A nanobody against louse thioredoxin domain-containing protein 17

A surface that mixes charged, polar and hydrophobic groups asks a binder to do two things at once: cover the nonpolar carbon, and leave each polar group with either a partner or access to water. The site considered here, on thioredoxin domain-containing protein 17 from lice (Phthiraptera), poses this problem across a helix, the loop that follows it and the neighboring strands.

The target sequence, which may be one domain of the protein, is: MVTEVHVDGYDALNELLHSLNPETKLVLYFAGQVNDKGENWCPDCQAAEPIVKEVLEECSKKNFTFIHVSVGSREEWKDPNCKFRTDERFKLTSVPTLIKFHSVERLNDIECQDKENIRMLFEDL

The binder is a nanobody, and its starting sequence is: QVQLVESGGGLVQAGGSLRLSCAASGFTVSERTMAWYRQAPGKEREWVAAILRGVDQTKYADSVKGRFTISRDNAKNTVYLQMNSLKPEDTAVYYCYVYKGREYWGQGTQVTVSA

Predicted structure:
């Protein structure tokens, strides 16, 4: 069974990562903030969201934690000092980004829009 | 000033139950992810359970899953660990933990499970 968690911002993610079992299988999904109308300022995030959701629904027999991370507003994301861009664990260059944490495996914004790429990322979880 | 004070430890027979409490001050328990760790003599400190900030979503180590329950009472600013079906291998000092800019640990409470 996949555990889904939502965190908003860098500090919330960092707190969560420090408090989880260090052996936890984690996938991090970084995406733009959603406004009051449910719209993501990031078009690639809007395109990827239903695809990621569909693959997660296929994972009923897997046992990992999937963390939805909001990187904040477009303005916060564009700041070159944004901690999601500078933190060595993430080093994000685009959103959406999927990261298999404690692994080199990750998918950039374009790759997150391909269902098979996501299936392959989750295959050995 | 963040402080965590554990209580409720003691001696209990195998198969018995015990509830640990972690009274927090200096922050609100619902706003932070809280965890329990334990350390048996001669062993490394190991993660036991966590309760996530904002919602009561919980996670457990495989060794305690189905026997232990972490919970919190926001009115009392306290986190609990209900331990059922206790085994001698659960014998350890149990620590409450929070990360708030840095790690904070309680002083620990001893749990001893006799055969």
């Amino acid at each position: 069974m996949v555990t889904e968690v939502h965190v908003d911002g860098y500090d919330a993610l960092n707190e969560l990562l420090h408090s989880l079992n260090p052996e936890t299988k984690l996938v991090l999904y970084f995406a733009g903030q959603v406004n009051d109308k449910g719209e993501n300022w990031c078009p690639d995030c809007q395109a990827a969201e239903p695809i990621v959701k569909e693959v997660l629904e296929e994972c009923s027999k897997k046992n990992f934690t999937f963390i939805h991370v909001s990187v904040g507003s477009r303005e916060e994301w564009k700041d070159p000092n944004c901690k999601f861009r500078t933190d060595e664990r993430f080093k994000l260059t685009s959103v959406p980004t999927l990261i298999k944490f404690h692994s080199v495996e990750r998918l950039n914004d374009i790759e997150c829009q391909d269902k098979e790429n996501i299936r392959m990322l989750f295959e050995d979880l | 000033q963040v402080q965590l004070v554990e209580s409720g430890g003691g001696l209990v027979q195998a198969g018995g139950s015990l509830r640990l409490s972690c009274a927090a001050s200096g922050f609100t328990v619902s706003e932070r992810t809280m965890a329990w760790y334990r350390q048996a003599p001669g062993k490394e400190r190991e993660w036991v359970a966590a309760i996530l900030r904002g919602v009561d979503q919980t996670k457990y180590a495989d060794s305690v899953k189905g026997r232990f329950t972490i919970s919190r009472d926001n009115a009392k600013n306290t986190v609990y660990l209900q331990m059922n079906s206790l085994k001698p291998e659960d014998t350890a000092v149990y620590y409450c933990y929070v990360y708030k800019g840095r790690e904070y640990w309680g002083q620990g409470t001893q749990v001893t499970v006799s055969a």

Residues are numbered sequentially along each chain, not by an antibody scheme. The target's helix presents the acidic E15, the hydrophobic L16 and the polar N14, H18 and S19. Its loop continues with L20, N21 and P22, and its strands supply T3, E4, V5 and T65. All structures here are predictions, and every change in binding is computed from them rather than measured. Each variant is made from, and compared with, the best design so far, called the baseline.

The replacement R32Y, in the binder's first complementarity-determining region (CDR1), comes out ahead in the prediction. The starting design has no reliable placement on the target, whereas the variant settles with Y32 against the target's E15. Arginine might seem the natural partner for a glutamate, but a stiff, flat ring may offer a better surface for the carbon portion of that side chain. Y32 is carried forward.

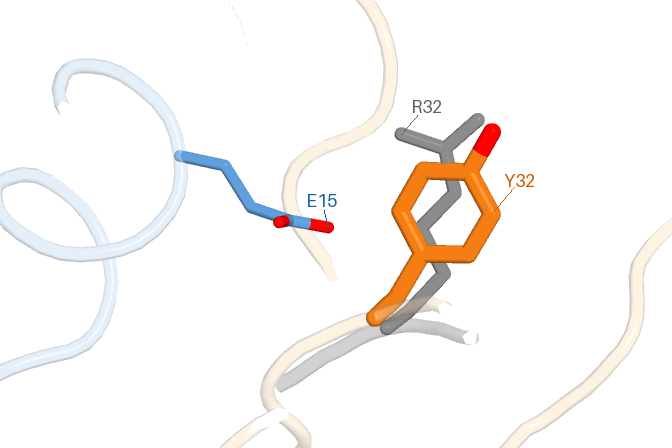
R32Y beside the target's E15, with the old side chain in gray, the new one in orange and the target in blue. Only one of the repeated predictions is pictured each time, with dashes for its possible hydrogen bonds; a bond that most other predictions lack is treated as absent in the text.

With L52Y and R53G in CDR2 and Y99W in CDR3, computed binding goes down sharply. In the baseline, the binder's L52 rests on the target's V5, R53 lies against A12 and forms a salt bridge with E15, and Y99 covers E15 and H18. The variant cannot be placed with confidence. Added bulk and the loss of a charge pair are both plausible causes, but their effects cannot be separated. The baseline stands.

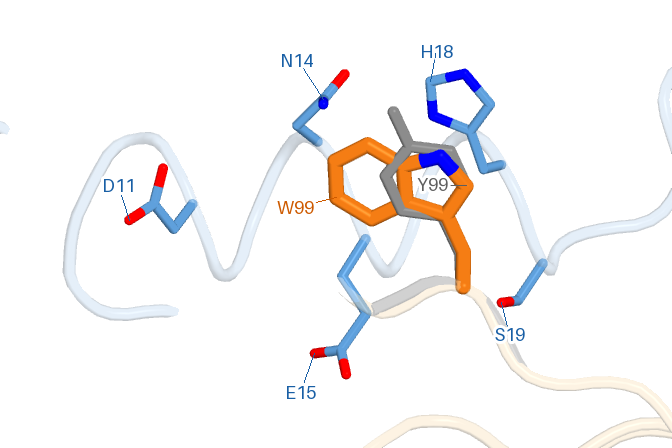
Y99W, with the variant laid onto the baseline's pose, near the target's D11, N14, E15, H18 and S19.

Y97N, in CDR3, is computed to be strongly unfavorable. The tyrosine hydrogen-bonds to the backbone of the target's H18 and leans on S19, and with asparagine no dependable pose remains. Asparagine can form hydrogen bonds too, but it probably lacks the reach and surface of the phenol ring.

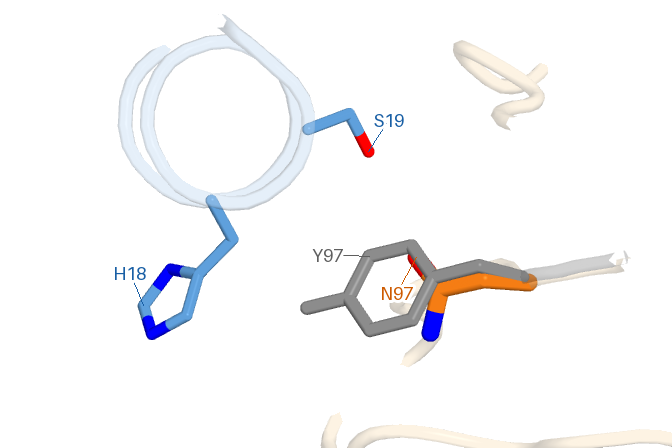
Y97N with the target's H18 and S19.

Y32N, in CDR1, comes out behind in the prediction. The ring that lay against the target's E15 is removed, and the placement of the nanobody becomes uncertain again. Since neither arginine nor asparagine supports a clear pose, the useful feature of tyrosine here seems to be its aromatic surface more than its polarity.

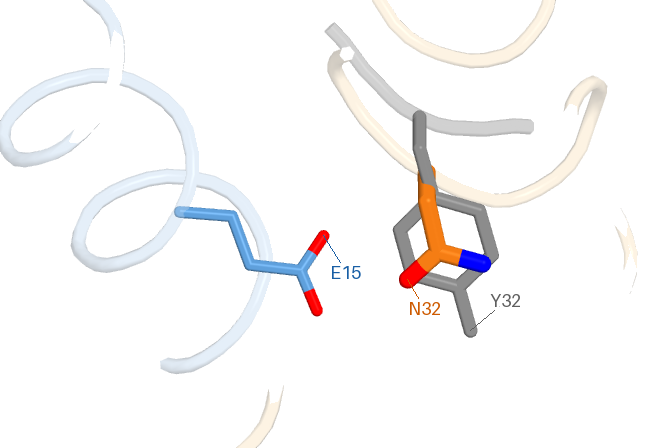
Y32N next to the target's E15.

The CDR1 replacement T33E is predicted to diminish binding greatly. Threonine sits against the target's L16 and S19, while the glutamate variant finds no well-defined position. A likely reason is that a longer, charged side chain fits poorly beside a leucine, and the acidic E15 nearby could add repulsion.

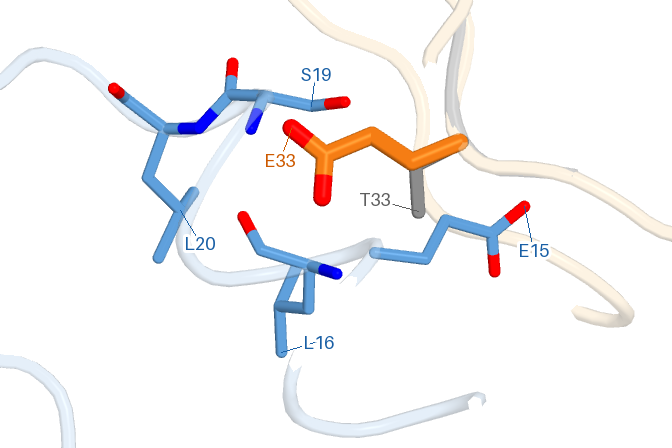
T33E, superimposed on the baseline's pose, with the target's E15, L16, S19 and L20.

Y97E, in CDR3, falls far behind in the prediction. The tyrosine's hydrogen bond to the target's H18 backbone and its contact with S19 give way to an uncertain pose. Glutamate has no ring and, when ionized, cannot donate a hydrogen bond, so it presumably takes over neither role.

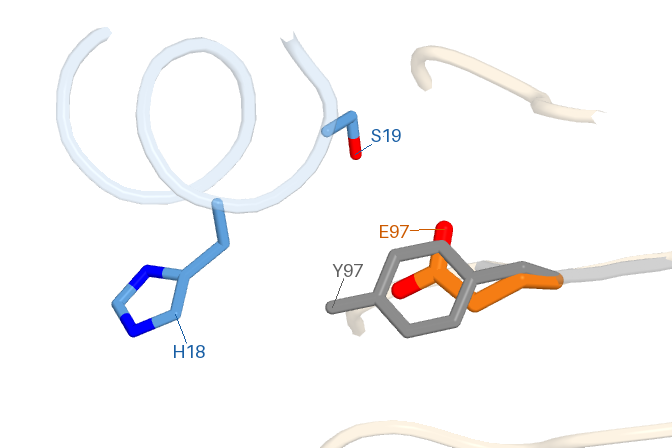
Y97E, overlaid on the baseline's pose, with the target's H18 and S19.

Computed binding also drops steeply with E31K, in CDR1. The binder's E31 only grazes the target's E15, yet the lysine variant has no trustworthy placement. Simple electrostatics would favor a positive charge near that glutamate, and the contacts do not explain the result. E31 stays.

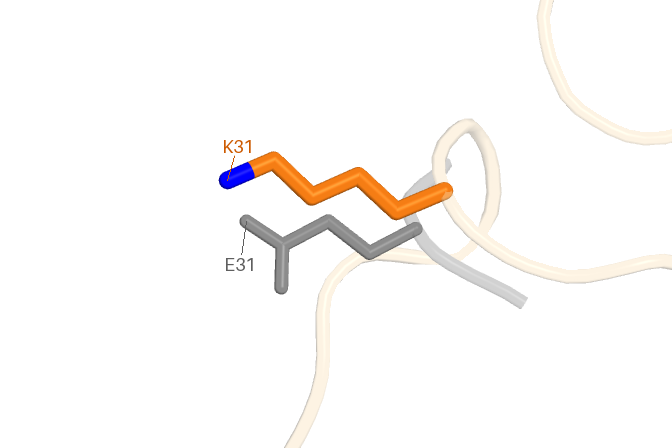
E31K, with no target residue close enough to be drawn.

K59F, in CDR2, is predicted to boost binding greatly. Lysine makes a hydrogen bond to the target's T65, whereas phenylalanine lies across T3, V5 and L20. Elsewhere, the binder's L52 gains contact with the target's L16, and Y97 now rests against H18. The ring appears to cover a largely nonpolar patch between strand and loop, which can be worth more than a hydrogen bond that competes with water. F59 joins Y32 in the baseline.

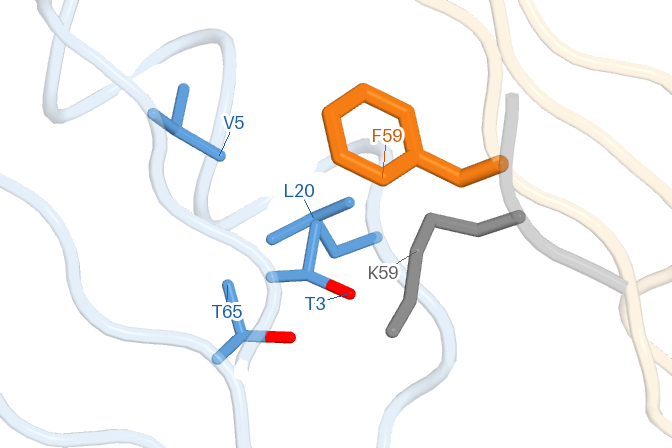
K59F among the target's T3, V5, L20 and T65.

E103D, in CDR3, leaves computed binding essentially unchanged. Glutamate has no consistent contact with the target, and aspartate merely brushes H18. Shortening an acidic side chain at the rim of the interface seems to matter little, and the baseline keeps E103.

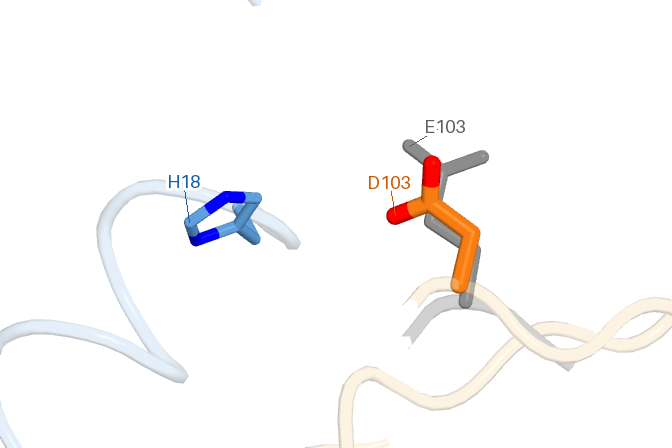
E103D near the target's H18.

R53H, in CDR2, is computed to be unfavorable. Arginine lies along the target's A12 and pairs with the charge of E15, but histidine keeps only a faint contact with A12. Being shorter and mostly neutral, it probably gives up the salt bridge without supplying anything in return.

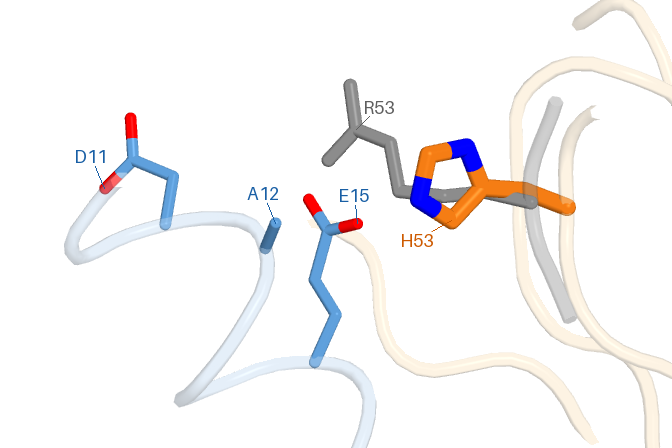
R53H with the target's D11, A12 and E15.

A variant combining A50T and F59I in CDR2 with Y99R in CDR3 comes out far behind in the prediction. Beforehand, the binder's A50 just reaches the target's S19, F59 covers T3, V5 and L20, and Y99 lies over E15 and H18. Afterward, no convincing pose is found. Removing two aromatic rings could cost contact surface, and threonine could crowd S19, but no single replacement can be blamed.

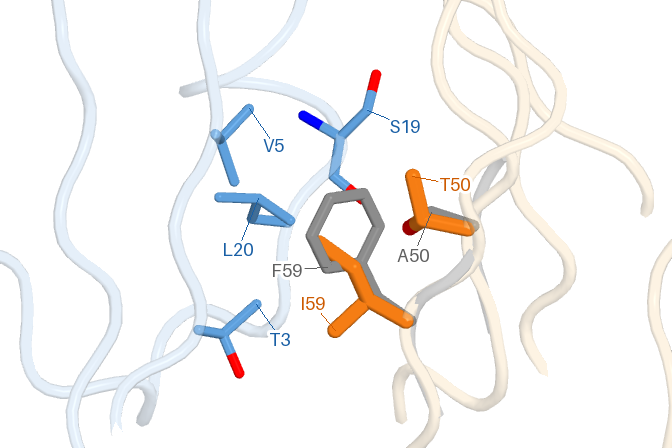
F59I and A50T, laid onto the baseline's pose, with the target's T3, V5, S19 and L20.

When T33P in CDR1 is combined with L52I and R53V in CDR2, computed binding goes up. In the baseline, T33 touches the target's S19, whereas P33 fits against E15 and L16 and hydrogen-bonds to S19 through its backbone. I52 keeps the leucine's contacts with V5 and L16. V53 makes no lasting contact, so the salt bridge to E15 is gone, and the binder's F59 and Y97 also slip away from V5 and S19, respectively.

Proline offers a compact nonpolar ring and restricts the backbone, which may hold its carbonyl ready for S19. That is a plausible source of the gain, although the credit belongs to the three replacements as a set. The salt bridge is evidently dispensable in this combination. All three are carried forward.

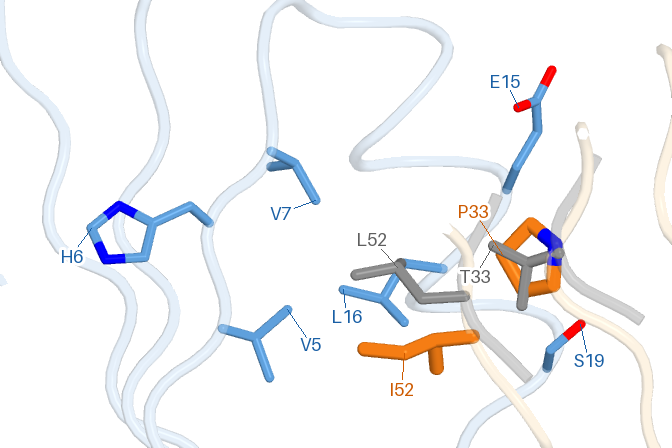
T33P and L52I with the target's V5, H6, V7, E15, L16 and S19.

P33S, in CDR1, is predicted to diminish binding severely. Serine preserves the backbone hydrogen bond to the target's S19 but loses the proline's contacts with E15 and L16, and the binder's I52 parts from V5. The hydrogen bond alone therefore seems insufficient, and the proline's nonpolar surface, its rigidity or both appear to matter.

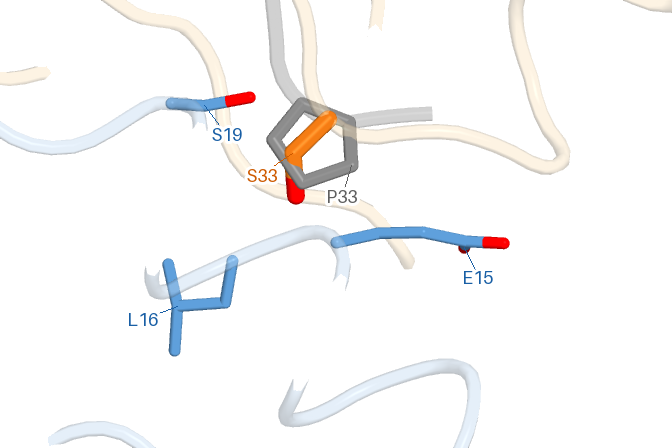
P33S beside the target's E15, L16 and S19.

With F59S, in CDR2, computed binding goes down. Phenylalanine in this baseline covers the target's T3 and L20, while serine holds no stable contact. The result supports the inference that this position needs a large nonpolar group to reach the patch.

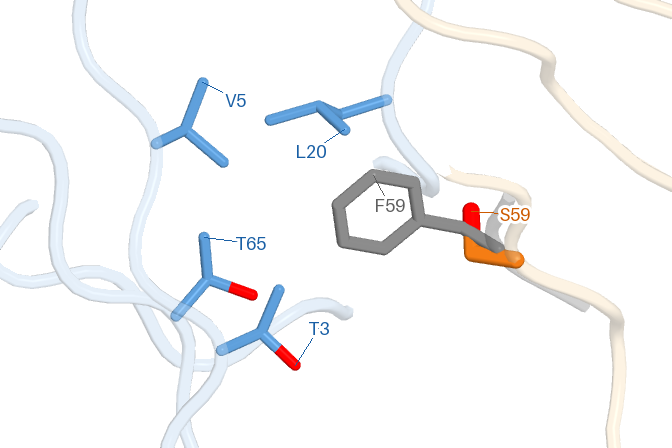
F59S with the target's T3, V5, L20 and T65.

The CDR3 replacement Y97R comes out behind in the prediction. Arginine still hydrogen-bonds to the backbone of the target's H18, but it loses the close fit that the ring has against that residue. The binder's P33 also exchanges its hydrogen bond to S19 for a simple contact. A long, flexible donor apparently reproduces only part of what tyrosine does.

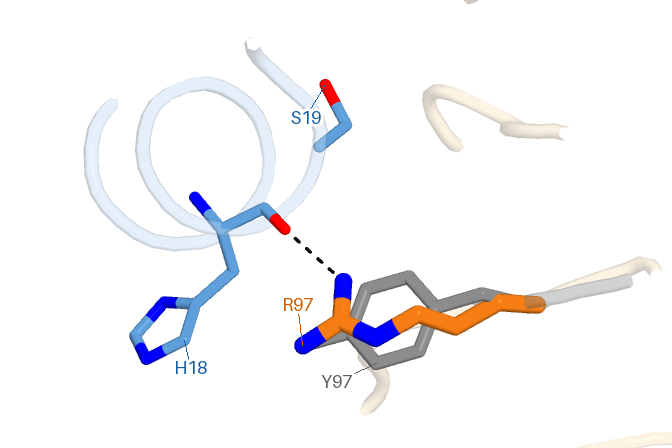
Y97R near the target's H18 and S19.

I52V, in CDR2, is computed to be about neutral. Isoleucine touches the target's V5 and L16, and valine, one carbon smaller, retains L16 alone. This suggests some latitude in the size of the aliphatic side chain, at least while L16 stays covered. The baseline keeps I52.

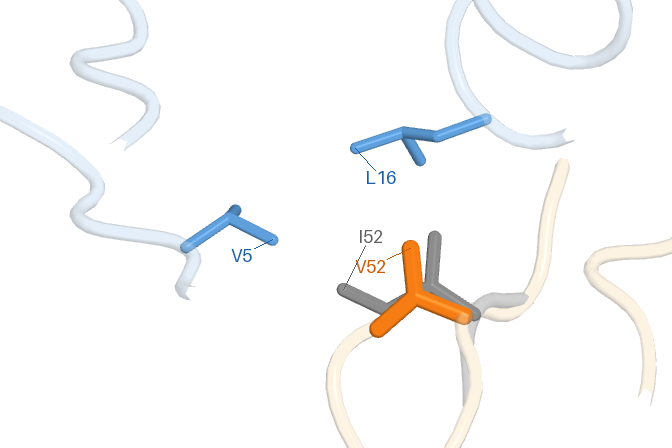
I52V with the target's V5 and L16.

Y99F, in CDR3, comes out roughly level with the baseline in the prediction. Either ring lies over the target's E15 and H18, so the hydroxyl seems to add little at this position. Y99 is retained.

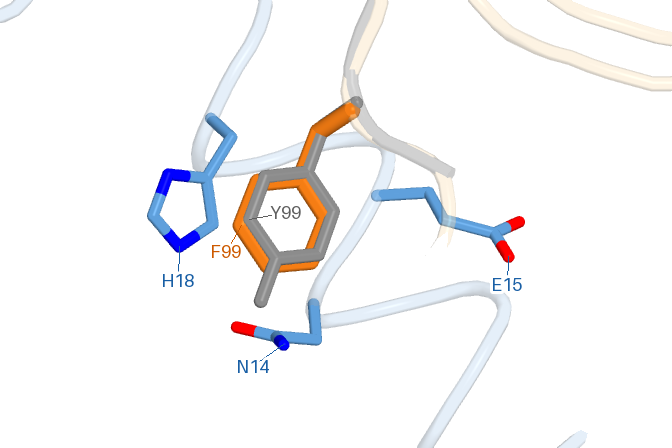
Y99F alongside the target's N14, E15 and H18.

Together, Y32D in CDR1, F59L in CDR2 and E103D in CDR3 are computed to be unfavorable. Where Y32 rested on the target's E15, aspartate brings a negative charge close to another. L59 still reaches T3 but no longer L20, position 103 skims H18 as before, and the pose shifts. Because E103D alone made little difference in an earlier baseline, charge repulsion and reduced nonpolar cover are the likelier causes, in unknown proportion.

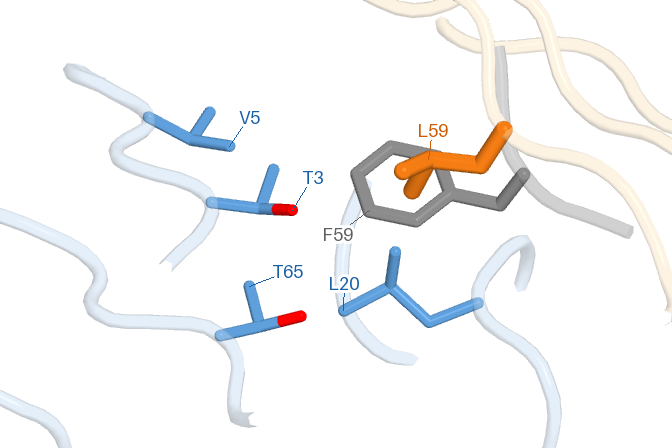
F59L among the target's T3, V5, L20 and T65.

Y97W, in CDR3, is predicted to diminish binding. Tryptophan lies against the target's H18 and S19 but lacks the tyrosine's hydrogen bond to the H18 backbone. The binder's P33 also loses its contact with L16 and its hydrogen bond to S19. The larger ring may place its donor poorly and nudge CDR1 off its seat on the helix. Y97 stays.

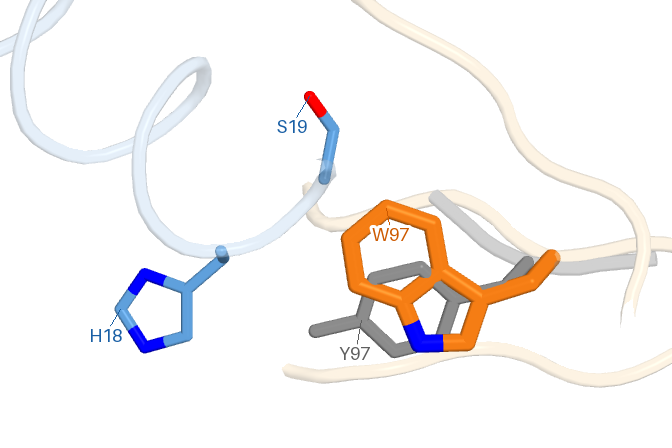
Y97W against the target's H18 and S19.

The best design overall carries R32Y, T33P, L52I, R53V and K59F. It comes out far ahead of the starting nanobody in the prediction, and its interface is modelled with confidence.

Its sequence is: QVQLVESGGGLVQAGGSLRLSCAASGFTVSEYPMAWYRQAPGKEREWVAAIIVGVDQTFYADSVKGRFTISRDNAKNTVYLQMNSLKPEDTAVYYCYVYKGREYWGQGTQVTVSA

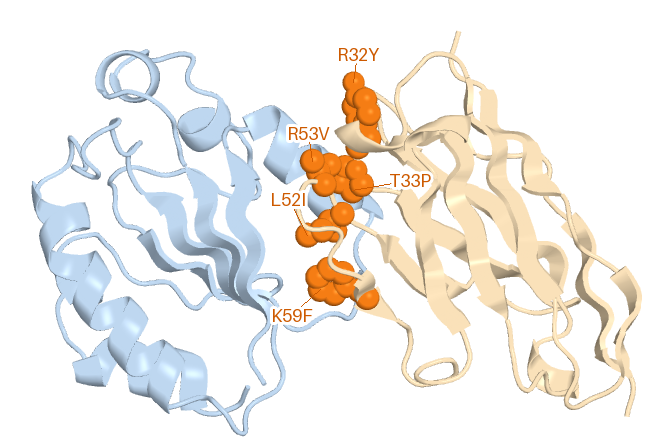
The whole final complex, with the target in pale blue, the binder in pale orange and the side chains that differ from the start as orange spheres.

Against this target, the predictions favor a binder that covers the helix and the adjoining nonpolar patch with rings and aliphatic side chains. On the helix, they favor tyrosine at binder position 32 against the target's E15, proline at 33 against E15 and L16, and tyrosine or phenylalanine at 99 over E15 and H18. Position 97 is more exacting, since of the residues tried only tyrosine both fits against H18 and bonds to its backbone. Toward the strands, position 52 suits a branched aliphatic residue beside L16, and position 59 suits phenylalanine over T3 and L20.

The modelled hydrogen bonds all involve the backbone of one partner. Besides those of P33 and Y97, the binder's Q57 bonds to the backbone of the target's E4, and its framework residue W47 bonds to that of S19 while lying against L20 and N21. The binder's A35 also touches S19. Positions 35, 47 and 57 are never varied, so their preferences are unknown.

The predictions disfavor small polar residues at binder positions 32, 33 and 59, glutamate at 33, every tested substitute for Y97 and, for reasons that remain unclear, lysine at 31. An acid at 32 is probably best avoided as well. Histidine fares worse than arginine at 53, yet the best design has valine there and no salt bridge to E15. What the predictions reward most consistently is a close fit of rings against the target, even where the residue being covered is charged.